Substitutions in a minibinder against a YgiT-type zinc finger protein

Target, a YgiT-type zinc finger domain-containing protein from Clostridiaceae (possibly one domain of it): MDNKLRCFLCGEELIEGTSDVRAGWGRYRVRFYGVRSLICEGCGDTIFSKYDVFIIQSLSKLFLEFPFAQRPKKMDLTNVYDLFIENEQLIYNIDIKELKLYEDKGIYSFSREELIMYTDKKMMHA

Starting minibinder, 77 residues: GGFYFEAAGPKRSRKEVDEAVERAKKRIKELDPDAKFSVYTLRDEDGKIEAVILAAETKDEELNVVINLPVDPEDEQ

Modelled complex:
Amino acid sequence: MDNKLRCFLCGEELIEGTSDVRAGWGRYRVRFYGVRSLICEGCGDTIFSKYDVFIIQSLSKLFLEFPFAQRPKKMDLTNVYDLFIENEQLIYNIDIKELKLYEDKGIYSFSREELIMYTDKKMMHA
Amino acid sequence: GGFYFEAAGPKRSRKEVDEAVERAKKRIKELDPDAKFSVYTLRDEDGKIEAVILAAETKDEELNVVINLPVDPEDEQ
């Protein structure tokens, strides 16, 4: 299937992929890995839907509930990003204090299985 | 402060970024003549420009996009 959009900057083909983004609030910064984007094969520019930006905005805002020293500086979303895309209610129902963040070599992540179970529990009463 | 969002990508001179913004607006307007745009400048802690963001609002959800255009600080010499 051809992508309906061409790069608005150079006119080349856009492909679906993931990108690293740096986000934050105030002095807090966090780098997210595995963020959905369209990527220009010609120039390498990235394009995001407004919803992709909202996911990142919301997650980075949730981390403000932690003391500054405990906030993730790197967060890998690769294995869970699709859950936020396929279930638009998930981002609105997260209480970050109810989920464990797992850390390996400074990079934080959600457990996919725990996030699925969390989603099922939260959404059963909606 | 406010929300900060920066994507990785090729850095360009400020002039190249400004021209790219206008080119992108033109192309999106060809697809939706009623398109509306917001342009934001992202700055680092020292006030230097790191990127320009173009956000498009259109009738077509597939054209409701955010484009992040990194700026090369060496261009300011």
């Amino acid at each position: 299937m051809d992508n309906k959009l061409r790069c608005f900057l150079c006119g080349e083909e856009l492909i679906e992929g993931t990108s690293d983004v740096r986000a934050g609030w105030g002095r807090y910064r966090v780098r997210f890995y595995g963020v959905r984007s369209l990527i220009c094969e010609g120039c390498g520019d990235t394009i995001f839907s407004k919803y992709d930006v909202f996911i990142i905005q919301s997650l980075s805002k949730l981390f403000l509930e932690f003391p500054f020293a405990q906030r993730p500086k790197k967060m890998d979303l690769t294995n869970v990003y699709d859950l936020f895309i396929e279930n638009e209610q998930l981002i609105y129902n997260i209480d970050i204090k109810e989920l464990k963040l797992y850390e390996d070599k400074g990079i934080y992540s959600f457990s996919r299985e725990e996030l699925i179970m969390y989603t099922d529990k939260k959404m059963m009463h909606a | 402060g406010g929300f900060y969002f920066e994507a990785a990508g090729p850095k360009r001179s400020r002039k190249e970024v400004d021209e790219a913004v206008e080119r992108a607006k033109k192309r999106i307007k060809e697809l939706d003549p009623d398109a509306k745009f917001s342009v934001y400048t992202l700055r680092d802690e020292d006030g230097k420009i790191e990127a320009v963001i173009l956000a498009a609002e259109t009738k077509d959800e597939e054209l409701n996009v955010v484009i992040n255009l990194p700026v090369d600080p060496e261009d300011e010499q």

Binder strand 1 pairs with the target backbone at Arg22 and Gly24, while strand 4 pairs at target Phe48. Binder Phe3 and Phe5 cover a largely hydrophobic surface, and helix 1 rests against target Phe8 and Leu9. All structures and binding outcomes here are computational estimates, and none has been measured. Each variant is compared with the template, the best design so far, initially the starting sequence.

What does A24V, in binder helix 1, do?

Result: Predicted binding is essentially unchanged. Valine keeps alanine's contact with target Phe8 and also reaches Leu9, while binder Ala8 shifts its backbone hydrogen bond from target Asp20 to Thr46. The extra packing brings no clear benefit, and the template stays.

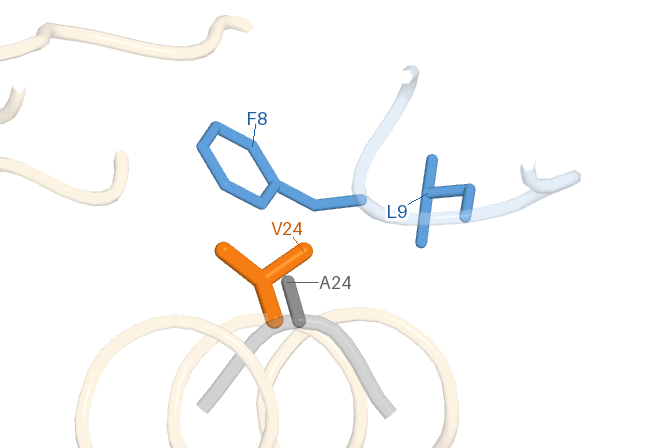
A24V beside target Phe8 and Leu9, with the old side chain gray, the new one orange and target residues blue. These views use one predicted model apiece and draw its polar contacts as dashes; the description keeps to bonds found in a majority of the models.

How does F3N+Y4T+F5I+E62I, mostly in strand 1, fare?

Result: The modelled interaction gets weaker. Asn3 hydrogen-bonds to target Gly24 and Ser60 but gives up packing against Ala23 and Ile56. Thr4 retains only its backbone bond, Ile5 loses target Phe48, and Ile62 merely grazes target Leu5. The new polar contacts probably cannot replace the broad surfaces of three aromatic rings.

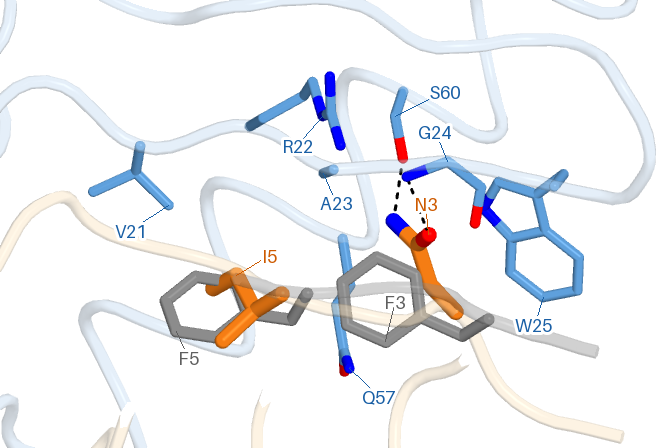
F3N and F5I with target Val21, Ala23, Gly24, Trp25, Gln57 and Ser60.

What follows from G2H, near the binder's amino terminus?

Result: The substitution is predicted to be neutral and is not kept. Like glycine, histidine only brushes target Gly24, Trp25 and Gly26.

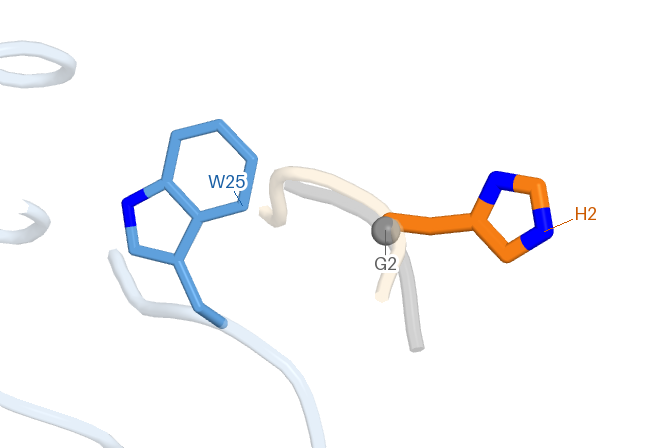
G2H near target Trp25.

What about E57L+E62Q+L63I+N64W, in strand 3 and the following loop?

Result: This variant is inferior by the score. Trp64 lies against target Lys50 and Val53 but lacks Asn64's backbone hydrogen bond to Lys50. Residue 63 moves from target Leu5 to Phe8, binder Leu57 and Gln62 offer little contact, and binder Ile67 loses target Ile47. Disturbed pairing around strand 4 may be the cost.

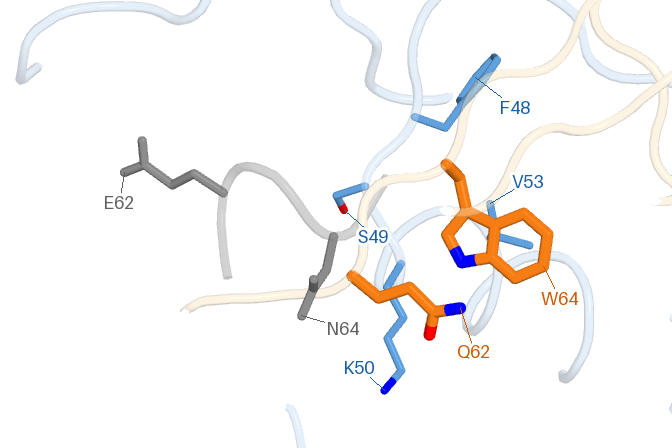
N64W and E62Q near target Phe48, Lys50 and Val53, with the old binder superimposed on the new pose.

How does the binder respond to F5M+A7R+R27H+A56L?

Result: Predicted binding is greatly reduced. In the template, Phe5 and Ala7 meet target Phe48, Arg27 bonds to the backbone of target Cys7, and the Ala56 backbone bonds to target Lys50. The variant cannot be placed reliably on the target, so its contacts cannot identify a cause.

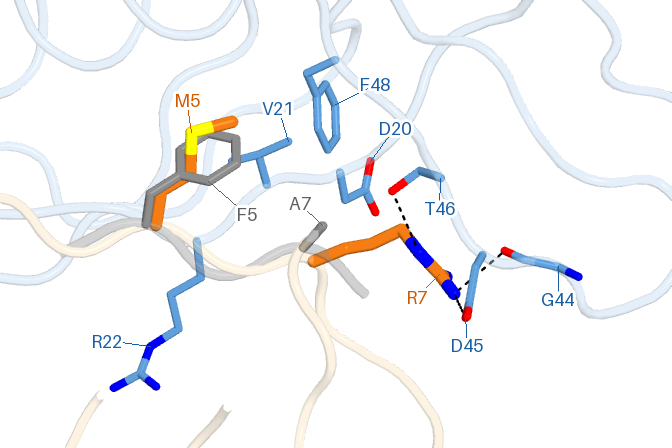
F5M and A7R with target Asp20, Val21, Thr46 and Phe48.

What is the effect of A7P+A8P+N68L+E74D, in the loops and strand 4?

Result: The combination is predicted to be deleterious. Pro7 loses target Phe48, and Pro8, which has no amide hydrogen to donate, trades the backbone bond with target Asp20 for contact with Ser19. Leu68 gains target Phe48, while Asp74 stays off the interface. Consecutive prolines may constrain the loop unfavorably.

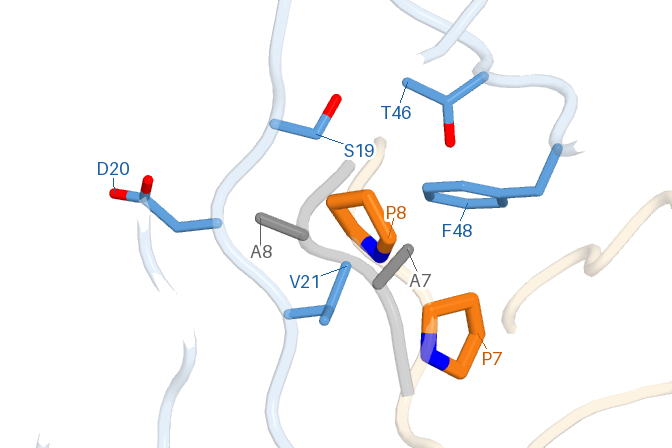
A8P and A7P beside target Ser19, Asp20 and Phe48.

How does R12N+R27Y+A56Y+E57Q, spread over a loop, helix 1 and strand 3, compare with the template?

Result: The modelled interaction gets much weaker. Asn12 touches target Leu9 instead of forming a salt bridge with target Asp45, and Tyr27 keeps target Phe8 but drops the Cys7 hydrogen bond. Binder residues 56 and 57 leave target Lys50, although binder Glu62 gains a salt bridge there. Binder Val66 also loses its backbone pairing with target Phe48, so several broken polar links probably contribute.

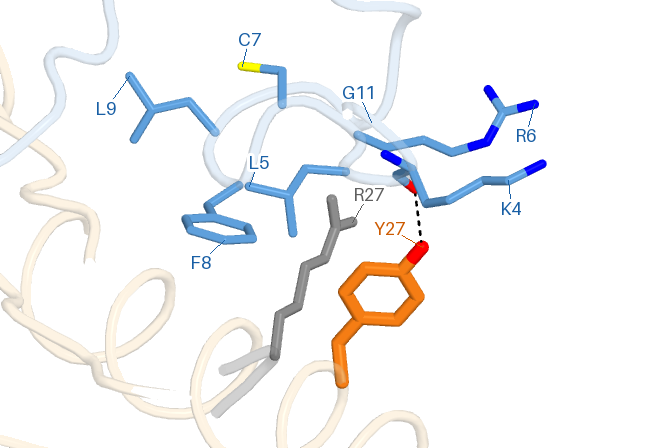
R27Y beside target Cys7, Phe8 and Leu9.

What comes of F3Y+A8V+A20G+A24L, in strand 1, the next loop and helix 1?

Result: Predicted binding is reduced. Tyr3 keeps target Trp25 and Gln57 but loses Ala23 and Ile56, and Gly20 gives up alanine's contact with target Leu9. Val8 adds packing against target Asp20 and Arg22, while Leu24 stays on target Phe8. The lost nonpolar contacts may outweigh the additions, and glycine could also loosen the helix.

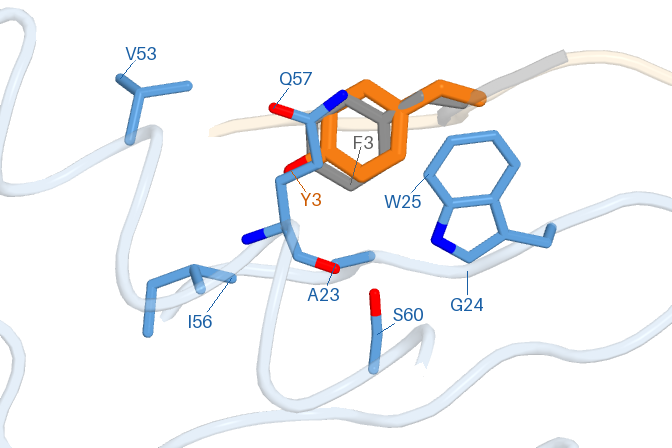
F3Y with target Ala23, Trp25, Ile56 and Gln57.

What happens with N68P, in strand 4?

Result: Predicted binding is improved, and this variant becomes the template. Asparagine only skims target Thr46, whereas proline sits against Phe48. Its nonpolar ring plausibly suits that aromatic side chain, and the gain comes despite a lost backbone bond between binder Ala8 and target Asp20. The earlier Leu68 also reaches Phe48, but its companion substitutions may mask any benefit.

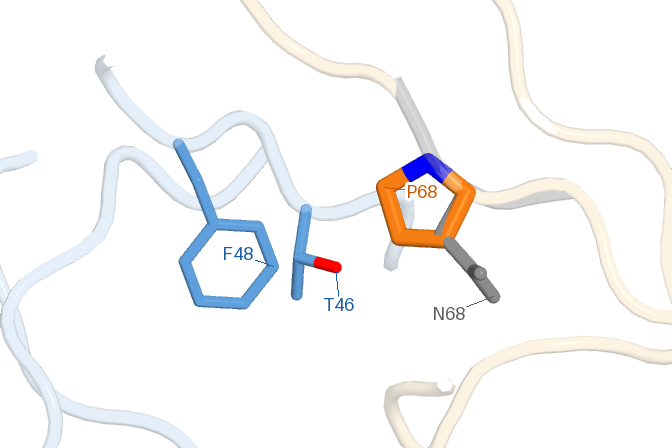
N68P beside target Thr46 and Phe48.

With Pro68 in place, what does G1S+A7Q+A8N+R27L do?

Result: The variant is markedly inferior by the score. Gln7 keeps target Phe48 and adds a hydrogen bond to Thr46, while Ser1 and Asn8 remain at the fringe of the interface. Leu27 still meets target Phe8 but cannot make arginine's bond to Cys7, and binder Pro10 loses target Asp45. These modest shifts do not readily explain so large a drop.

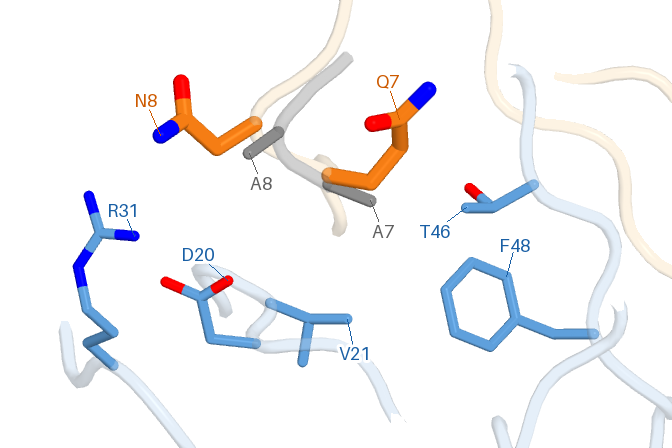
A7Q and A8N with target Asp20, Arg31, Thr46 and Phe48.

How does G2D+Y4R+F5L+A20P, at the amino terminus and in strand 1 and helix 1, perform?

Result: It is predicted to be strongly deleterious, and no dependable binding arrangement emerges. The template's Tyr4 lies against target Arg22 and Arg29, where another arginine could be repelled. Leu5 removes the ring that meets target Phe48, and Pro20 may distort the helix beside target Leu9. Any of these could contribute.

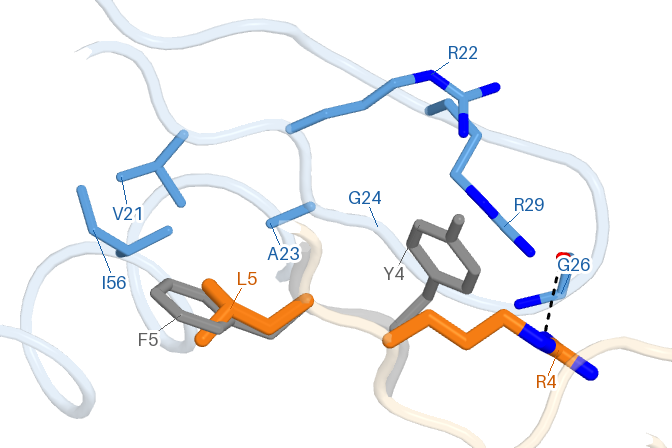
Y4R and F5L with target Val21, Arg22, Arg29 and Ile56.

What does F3V+F5E+A24D+E57W bring?

Result: The modelled interaction weakens. Val3 and Glu5 keep only glancing contacts where the two phenylalanines sit firmly, and binder Tyr4 loses its backbone pairing with target Gly24. Asp24 bonds to the backbone of target Leu9 but approaches the like-charged target Asp45, while Trp57 gains packing against target Lys50. Carboxylates probably suit these hydrophobic surfaces poorly.

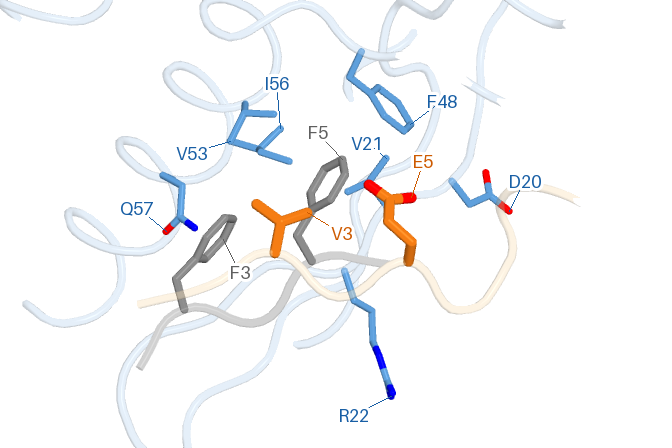
F3V and F5E with target Val21, Arg22, Phe48, Val53 and Ile56, the old binder superimposed on the new pose.

What is the effect of L31F, in helix 1?

Result: Predicted binding stays about the same, and the template is retained. Leucine only grazes target Lys4 and phenylalanine makes no consistent contact, which suggests a peripheral position.

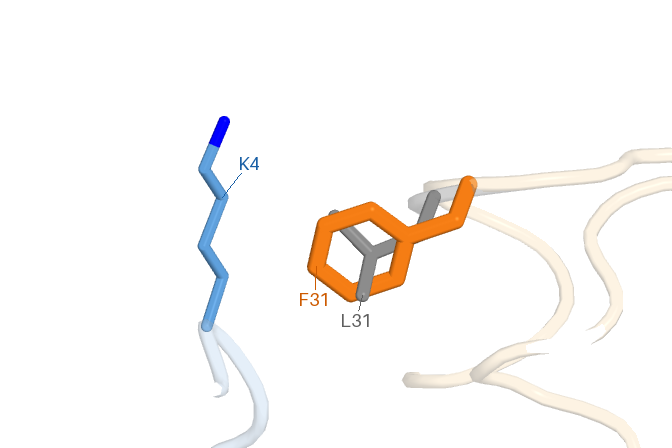
L31F near target Lys4.

How does F5M+R23Q+R27N+I67M, spanning strand 1, helix 1 and strand 4, fare?

Result: The set is predicted to be neutral and is not carried forward. Met5 reaches the same target residues as Phe5: Val21, Phe48, Val53 and Ile56. Met67 keeps target Phe8 and Ile47 and adds Leu9, whereas Gln23 largely lets go of Leu9. Asn27 bonds to the target backbone at Phe8 rather than Cys7. A flexible nonpolar chain apparently can stand in for the ring at position 5, so F5M alone is unlikely to explain the large loss in the earlier variant containing it.

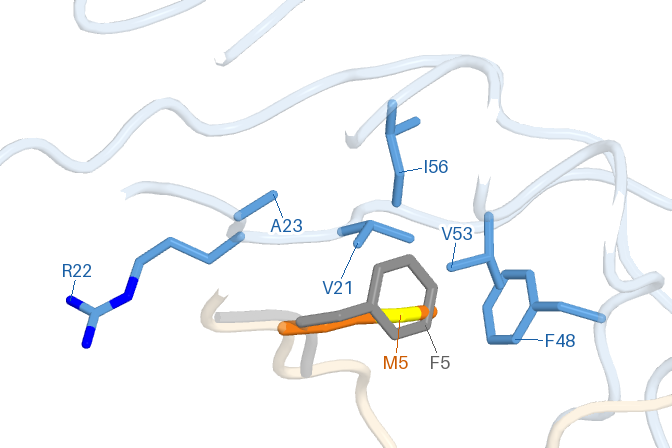
F5M among target Val21, Phe48, Val53 and Ile56.

What follows from P68Q, in strand 4?

Result: Predicted binding is reduced. Glutamine leaves target Phe48 and only brushes Thr46, much like the original asparagine. This single substitution supports the inference that a nonpolar contact serves better here than a polar amide, although proline's rigidity may also matter.

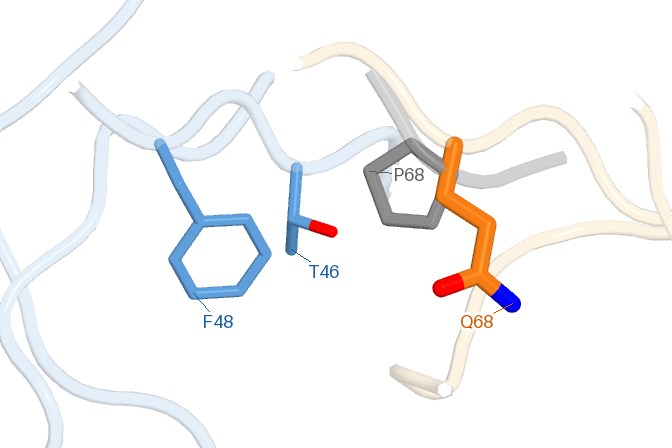
P68Q beside target Thr46 and Phe48.

What about R23L+A24V+E45D+V65I, in helix 1, a loop and strand 4?

Result: The modelled interaction gets stronger, and all four substitutions enter the template. Leu23 rests on target Leu9 without arginine's hydrogen bond, Val24 extends from target Phe8 to Leu9, and Ile65 keeps valine's contacts with target Phe8 and Ile47. Binder Asp45 forms a salt bridge with target Arg27, where glutamate has no steady partner. Binder Arg27, meanwhile, loses its bond to target Cys7. Closer hydrophobic packing and the new charge pair may both help, but only A24V is tested alone, and it is neutral in the starting design.

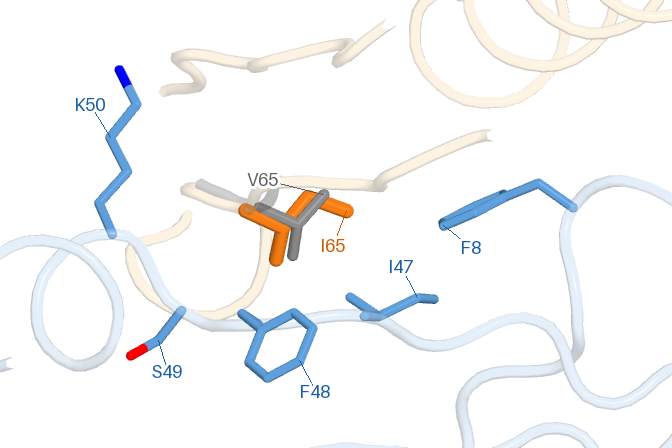
V65I with target Phe8, Ile47 and Phe48.

This variant is the best design overall. It carries R23L+A24V+E45D+V65I+N68P, and its predicted binding is greatly improved over the start.

Final sequence: GGFYFEAAGPKRSRKEVDEAVELVKKRIKELDPDAKFSVYTLRDDDGKIEAVILAAETKDEELNIVIPLPVDPEDEQ

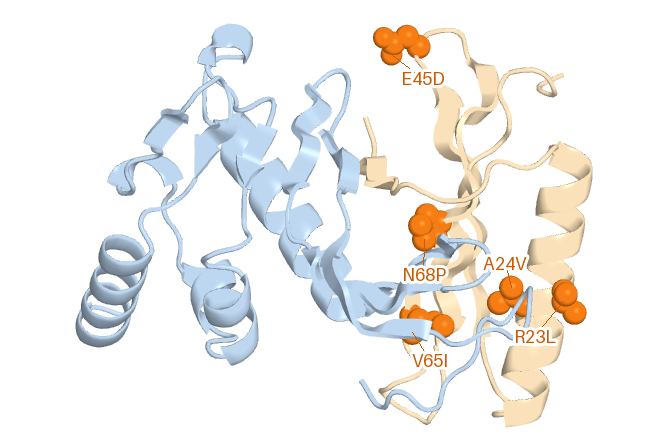
The final complex, with the target pale blue, the binder pale orange and side chains that differ from the start as orange spheres.

The predictions favor a binder that pairs with the target backbone on two sides, through binder positions 4 and 6 at target Gly24 and Arg22, and positions 64 and 66 at target Lys50 and Phe48. In strand 1 they favor Phe3, Tyr4 and a large nonpolar residue at position 5, either phenylalanine or apparently methionine. Proline at 68, against target Phe48, has the clearest individual support.

Around target Phe8, Leu9 and Ile47, the favored design presents nonpolar side chains at binder positions 20, 23, 24, 28, 65 and 67. Its salt bridges join binder Arg12 to target Asp45, binder Asp45 to target Arg27, and binder Glu57 to target Lys50. The changes at binder positions 2 and 31 make little difference.

The predictions disfavor a polar amide at binder position 68. With less certainty, because the substitutions come in groups, they also argue against small or charged replacements for the strand 1 aromatics, prolines at 7 and 8, glycine or proline at 20, and bulky residues at 56 or 64.